Reshaping a nanobody against an HxlR family transcriptional regulator

We began with a nanobody modelled against an HxlR family transcriptional regulator, its three CDR loops and part of its framework lying across the target's helices, strands and loops. Every structure and every effect on binding that follows was inferred by computation, and none was measured.

The target sequence was: MTSSVTTYQCSVTATVDVAGGKWKPLIVHYLMDGTKRYGELRRLIGTVTQRSLTLQLRELELDGIVIREVFAEVPPRVEYTLTEFGRTLAPVLDAMKAWGDAYIERLGHPVLRESRADR

The starting nanobody was: QVQLVETGGGLVQPGGSLRLSCTASGYNFSDSTNNWVRQAPGKGLEWLSGIEGILGRPYYVDSVKGRFTISRDNAKNTLYLQMNSLQPDDTAVYFCARDGDLDFDDGFKYWGQGTQVTVSS

Structure prediction before any mutation:
């Protein structure tokens, strides 16, 4: 969390601010199975730009979700790891995935895809 | 074309100070991580310090913390290394280096030619 005080009317908003959006859930998801380097994360996510991934990782670090460690080699080895607190997002991501799986299944049936008929 | 040019090296006595500069062109300097690396005579390369692009967060190897300060001027595309309390074992060629497009996964793709720092009586 940043040093500034943020007032939330709903706890869900706090979760969205910390771990929401297009990229942060994916970053946290891929870090659940262990420490990763920047390039590994970018390849796993696929479509994220270098600037977006860098900014998202820095925000997760500032919010205490991710640790960035620099090991003095040439070049330095930089690794990203979930904090103990960051790992507590696992049930949140599991729920998001479960809901998403059901949503995608709904879109795959012909009777359920009239609102998503674009190709 | 990416170019990195170091200046500011020279001969200095033990306990002295020196400021190195690295002028960069051909890339988005302010978004990139830029680094100082040195190579002492007959030794391998040693990473000393880096400064992150967006937040400007500096990092140091433990052996130079408190003596060396990395900084930058984004308006001039220039990286600096202020070196204080220099000792003879700081004698080396000092390079500025930029990582590739990925946070060090591609290694240091772009290097300057280096500037000699000699600490001697």
């Amino acid at each position: 969390m940043t040093s500034s005080v943020t007032t939330y009317q709903c706890s869900v908003t706090a979760t969205v601010d910390v771990a929401g959006g297009k990229w942060k859930p994916l970053i946290v998801h891929y870090l659940m199975d262990g420490t990763k380097r920047y390039g590994e994360l970018r390849r796993l996510i696929g479509t994220v730009t270098q600037r977006s991934l860098t900014l998202q990782l820095r925000e997760l670090e500032l919010d205490g979700i991710v640790i960035r460690e620099v090991f003095a080699e040439v070049p330095p080895r930089v690794e990203y790891t979930l904090t103990e607190f960051g790992r507590t997002l696992a049930p949140v991501l599991d729920a998001m995935k479960a809901w998403g799986d059901a949503y995608i299944e709904r879109l795959g049936h012909p009777v359920l895809r009239e609102s998503r008929a674009d190709r | 074309q990416v170019q990195l040019v170091e200046t500011g090296g020279g001969l200095v006595q033990p306990g002295g100070s020196l400021r190195l500069s690295c002028t960069a062109s051909g890339y988005n300097f302010s978004d990139s991580t830029n680094n100082w690396v040195r190579q002492a005579p007959g030794k391998g390369l040693e990473w000393l310090s880096g400064i992150e692009g967006i937040l400007g967060r500096p990092y140091y190897v433990d052996s130079v913390k408190g003596r060396f300060t990395i900084s930058r001027d984004n308006a001039k595309n220039t990286l600096y290394l202020q070196m204080n309390s220099l000792q003879p074992d700081d004698t080396a060629v000092y390079f500025c280096a930029r990582d590739g497009d990925l946070d060090f996964d591609d290694g240091f793709k772009y290097w300057g030619q280096g500037t000699q720092v000699t600490v001697s009586s």

Residues are numbered sequentially along each chain, with no antibody scheme. The target offered several arginines, and the binder met them with acidic side chains. Asp31 in CDR1 formed a salt bridge with target Arg51, and Asp105 in CDR3 formed one with target Arg37. Glu52 in CDR2 and Asp103 in CDR3 both paired with target Arg68. Alongside these charges, the binder's Trp47, Phe104 and Phe108 rested on a nonpolar stretch of the target running from Val70 to Val78. In each round, a script made a substitution in the best binder so far, which we will call the parent.

In round one, D99Q was expected to leave binding as it was. Binder Asp99, in CDR3, had no lasting contact with the target, and the neutral glutamine only grazed target Pro75 and Pro76. The hydrogen bond from binder Asp103 to target Tyr80 disappeared, at no evident net cost. The parent stayed.

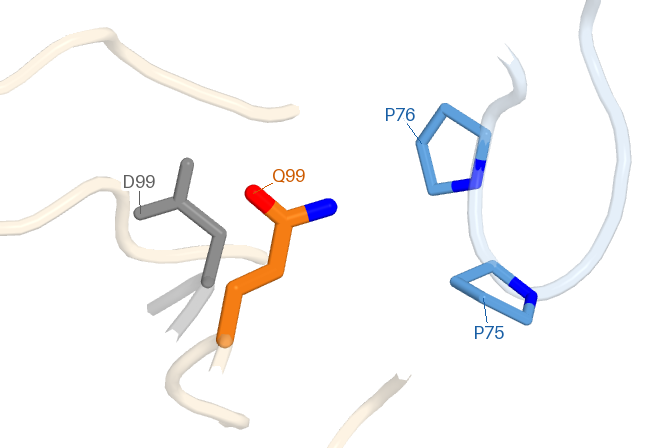
D99Q is shown near target Pro75 and Pro76, with the old side chain in gray, the new one in orange and target residues in blue. Dashes in these pictures mark polar contacts in a single prediction; the text follows the consensus of the predictions, so the two can differ.

In round two, Y59L was likely a wash. Tyr59 in the binder's CDR2 had hydrogen-bonded to target Arg68 and leaned against both that residue and Val70. Leucine kept only the Val70 contact, which suggested that the tyrosine's hold on Arg68 was dispensable. The substitution was not kept.

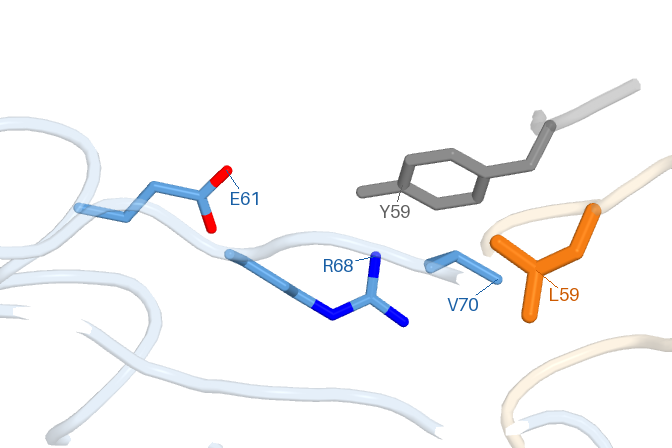
Y59L is shown with target Glu61, Arg68 and Val70.

With E52T, in round three, predicted binding dropped. Binder Glu52 had lain against target Arg68 and formed a salt bridge with it. Threonine is shorter and uncharged, so it plausibly suited the arginine less well. The variant could not be placed reliably on the target, however, so its contacts remained unknown, and Glu52 stayed.

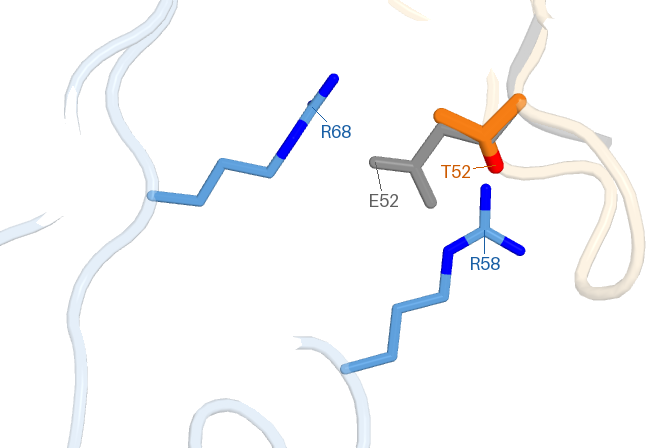
E52T is shown with target Arg58 and Arg68, the variant laid onto the parent's pose.

The D105E mutant of round four was predicted to bind about as the parent did. Binder Asp105 had paired with target Arg37, touched Tyr38 and hydrogen-bonded to the backbone of Gly39. The longer glutamate gave up the latter interactions, but kept the salt bridge and settled against Arg37 and Gly39. Either acid seemed to serve, and the aspartate remained.

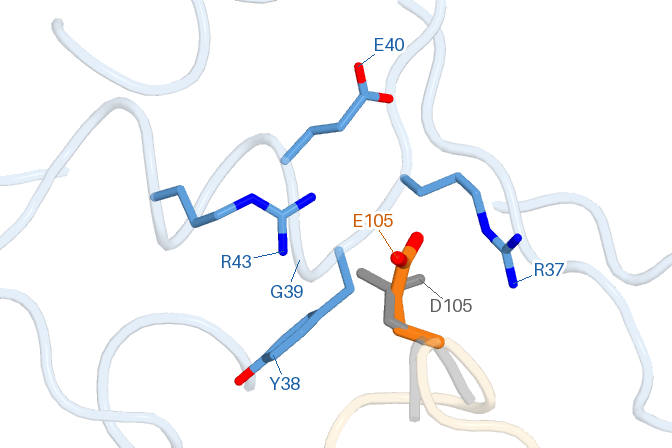
D105E is shown with target Arg37, Tyr38, Gly39 and their neighbours.

In round five, the Y59F complex was computed to be about as tight as the parent's. Removing the hydroxyl left binder residue 59 touching target Val70 but no longer Arg68, just as with leucine. The salt bridge from binder Glu52 to target Arg68 vanished too, a caution that this bridge alone might not explain the E52T result. Again the parent stayed.

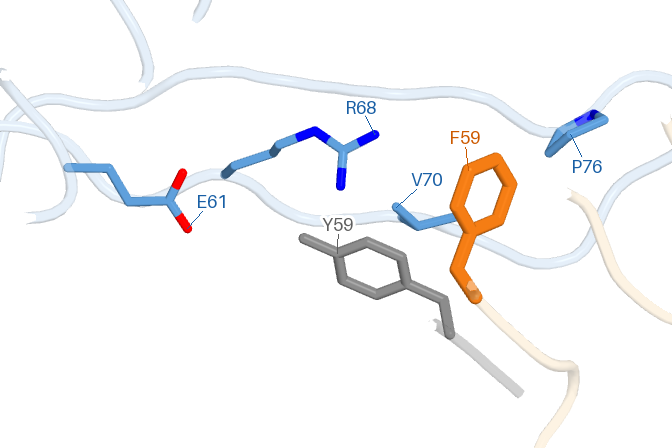
Y59F is shown with target Glu61, Arg68, Val70 and Pro76.

Under P58I, in round six, modelled binding was improved. Neither proline nor isoleucine at this CDR2 position made a persistent contact with the target, so direct contacts did not explain the gain. Proline restricts the backbone, and replacing it may have let the neighbouring binder residues settle differently. P58I was carried forward as the new parent.

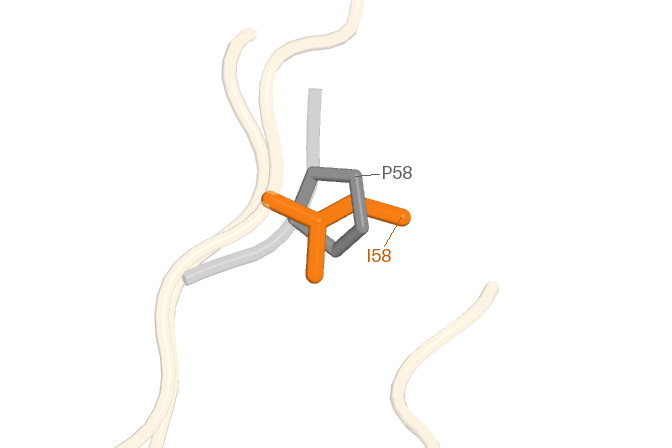
P58I is shown with the old binder laid onto the new pose and no target residue near enough to draw.

In round seven, E52W was expected to weaken binding severely. In this parent, binder Glu52 still paired with target Arg68. Tryptophan replaced its negative charge with a bulky ring system, and no dependable bound arrangement emerged. A small neutral residue and a large one had now both fared poorly, which pointed to a preference for glutamate's charge or shape. The substitution was dropped.

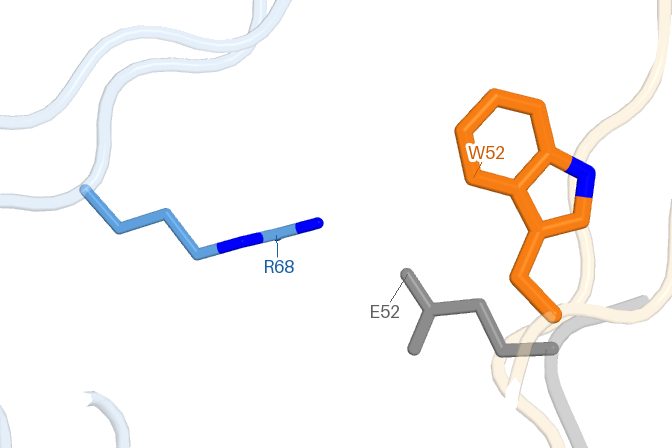
E52W is shown beside target Arg68, the variant laid onto the parent's pose.

In round eight, F104V was likely a setback. The ring of binder Phe104 had covered target Pro75, Pro76 and Val78, whereas valine merely brushed the prolines. Next door, binder Asp103 lost its contact with target Tyr38 and its salt bridge to Arg68. Aromatic faces fit well against proline rings, and valine was probably too small to fill that space and steady the loop. Phe104 was retained.

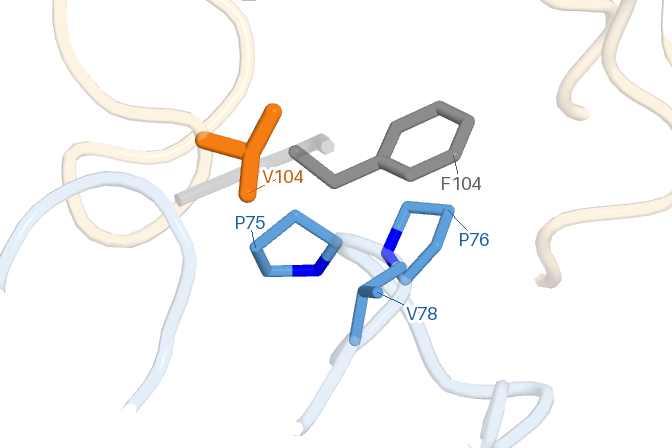
F104V is shown with target Pro75, Pro76 and Val78.

Given F108Y, in round nine, computed binding fell. Binder Phe108 had touched target Pro75, and tyrosine reached both Pro75 and Pro76, so the contacts offered no clear reason. Perhaps the added hydroxyl was poorly accommodated in nonpolar surroundings. The parent was unchanged.

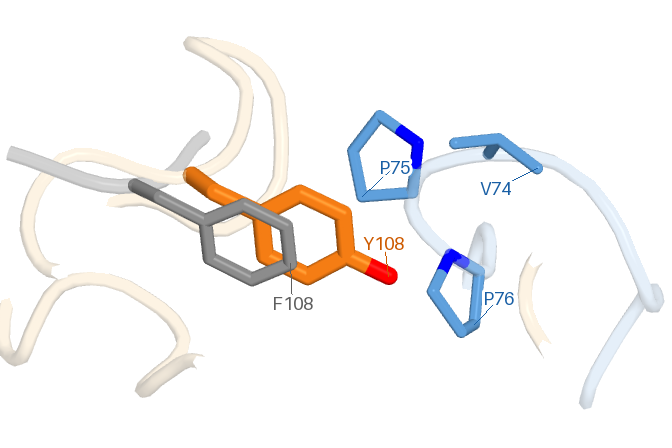
F108Y is shown with target Val74, Pro75 and Pro76.

The L102R mutant of round ten was predicted to bind less avidly than the parent. Leu102 in CDR3 had nestled against target Tyr38 and Gln50, while arginine found no stable partner. Binder Asp103 also lost its salt bridge to target Arg68, although binder Arg57 gained contact with target Arg58. Trading nonpolar packing for a positive charge probably suited this arginine-rich surface badly, and the leucine stayed.

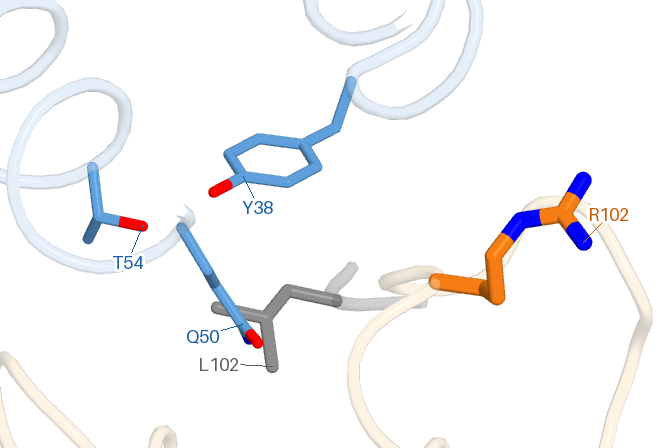
L102R is shown with target Tyr38, Gln50 and Thr54.

In round eleven, the L55W complex was modelled as far less tight than the parent's. The binder's Leu55, in CDR2, had rested on a target helix at Thr54 and Arg58. With tryptophan there, the binder's position on the target became uncertain. The larger side chain may simply not have fitted against the helix, and it was not kept.

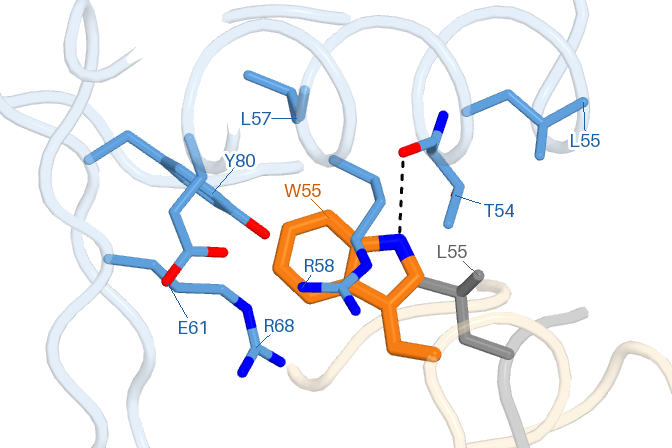
The binder's L55W is shown with target residues including Thr54, Arg58, Glu61 and Arg68.

Under D103E, in round twelve, predicted binding was greatly improved. Like the aspartate before it, binder Glu103 formed a salt bridge with target Arg68, hydrogen-bonded to Tyr80 and lay against Tyr38 and Tyr80, though it no longer touched Val78. Elsewhere, a close approach between the positive charges of binder Arg57 and target Arg58 went away. Glutamate's extra methylene may have let it reach the same partners with less strain, and reduced repulsion may have helped. D103E joined P58I in the new parent.

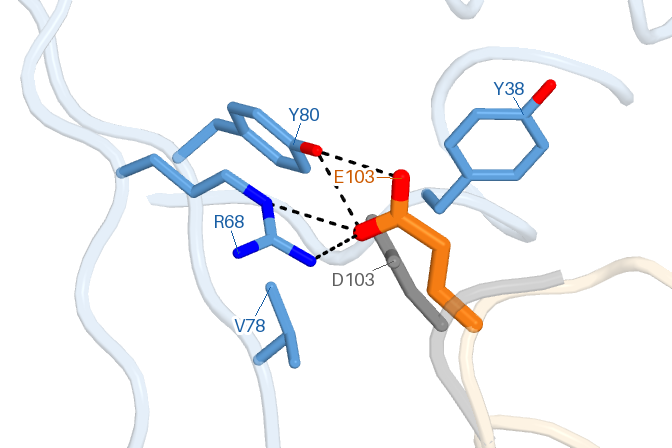
D103E is shown with target Tyr38, Arg68, Val78 and Tyr80.

In round thirteen, D101G was expected to weaken binding. Binder Asp101 had leaned on target Gln50, and glycine, having no side chain, lost that contact. It also removed a negative charge and may have made CDR3 floppier, effects this round could not separate. Asp101 stayed.

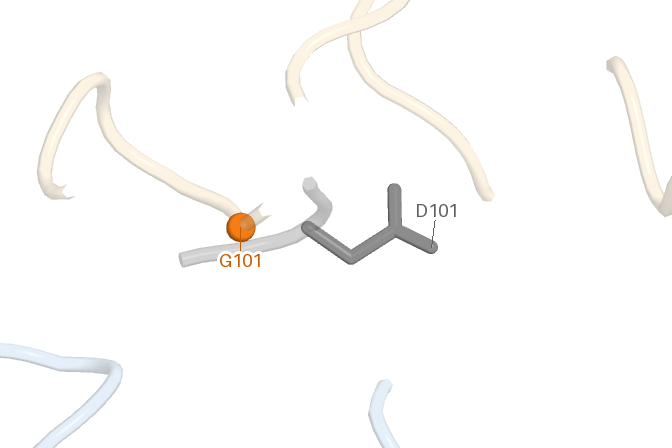
D101G is shown with the old binder laid onto the new pose and no target residue within drawing range.

In round fourteen, E52T, now made on the parent carrying P58I/D103E, was likely a major setback. Threonine again removed the carboxylate that binder Glu52 presented to target Arg68, and again no trustworthy placement was found. The gains elsewhere had apparently not made this glutamate replaceable, and it was retained.

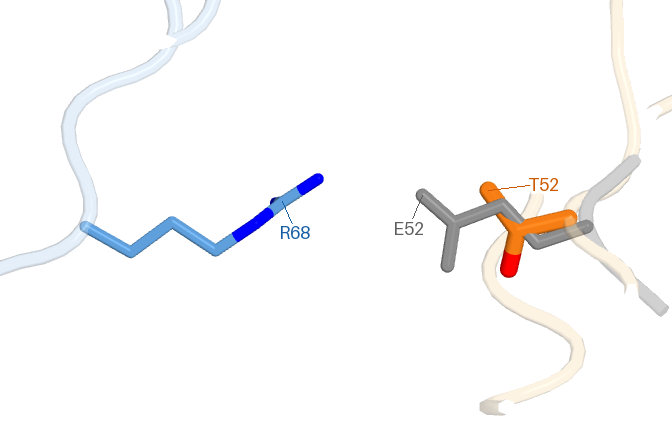
E52T is shown next to target Arg68, the variant overlaid on the parent's pose.

With I54W, in round fifteen, modelled binding dropped sharply. Binder Ile54 had fitted against Gln50, Arg51, Thr54 and Leu55 of the target helix, and tryptophan kept all of these except Leu55. Farther away, binder Trp47 exchanged target Val74 and Pro75 for Ala72, binder Leu45 picked up Val74, and binder Tyr59 left target Pro76. Binder Arg57 also came close to target Arg58 again. The bulky ring seemed to have shifted the whole interface, and the parent stayed.

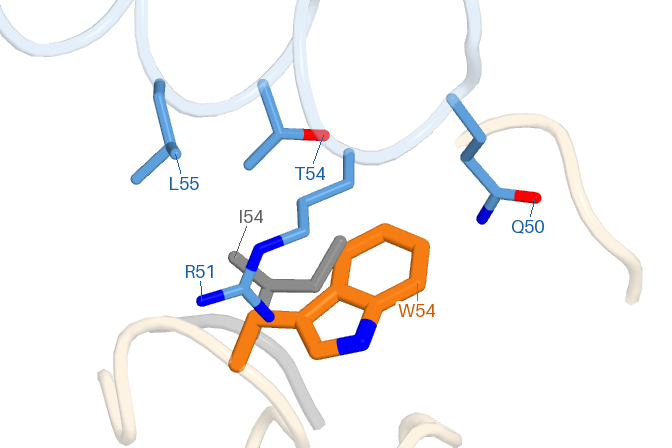
I54W is shown with target Gln50, Arg51, Thr54 and Leu55.

The D106S mutant of round sixteen was predicted to bind far less avidly than the parent. Neither side chain at this CDR3 position consistently touched the target, so the effect was presumably indirect, through loop shape or overall charge. The binder's Trp47, Tyr59 and Leu102 lost contact with target Pro75, Pro76 and Tyr38, respectively, and binder Arg57 approached target Arg58. A new salt bridge from Arg57 to target Glu61 and a backbone hydrogen bond from Leu102 to target Gln50 evidently did not compensate. Asp106 remained.

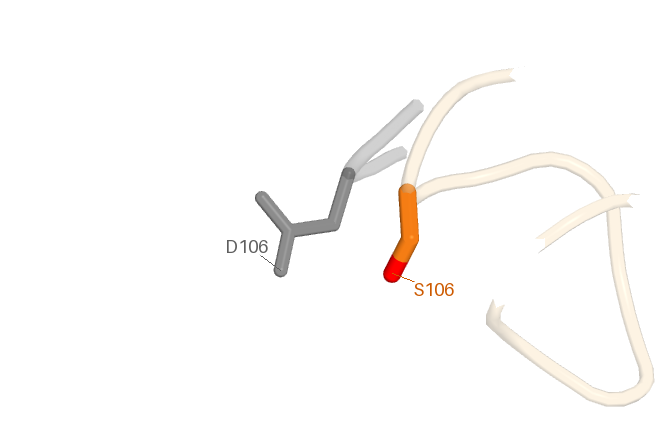
D106S is shown with no target residue close enough to draw.

The best design overall was therefore P58I/D103E. It was predicted to bind far better than the starting nanobody, with moderate confidence in its modelled interface.

Its sequence was: QVQLVETGGGLVQPGGSLRLSCTASGYNFSDSTNNWVRQAPGKGLEWLSGIEGILGRIYYVDSVKGRFTISRDNAKNTLYLQMNSLQPDDTAVYFCARDGDLEFDDGFKYWGQGTQVTVSS

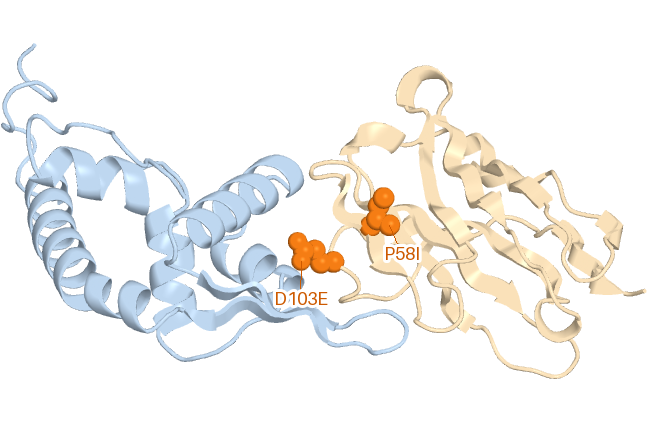
The whole final complex is shown with the target in pale blue, the binder in pale orange and the P58I/D103E side chains as orange spheres.

So what did this target want from a binder? The predictions favored acidic side chains facing its arginines. Above all, that meant binder Glu52 and Glu103 at target Arg68, with Glu103 also hydrogen-bonding to target Tyr80. Either acid served at binder position 105, opposite target Arg37. Binder Asp31 paired with target Arg51, though it was never varied.

Around those charges, the predictions favored nonpolar side chains of suitable size. The binder's Ile54 and Leu55 suited the target helix, its Leu102 suited target Tyr38, and its aromatic Phe104 lay on the target's prolines alongside the untested Trp47. Binder position 59 accepted tyrosine, phenylalanine or leucine, each of which reached target Val70. The predictions also favored isoleucine over proline at binder position 58, and keeping the binder's Asp101, Asp106 and Phe108, even though these touched the target little or not at all.

They argued against tryptophan at binder positions 52, 54 and 55, a small side chain at 104, arginine at 102, and giving up the acids at 52, 101 and 106.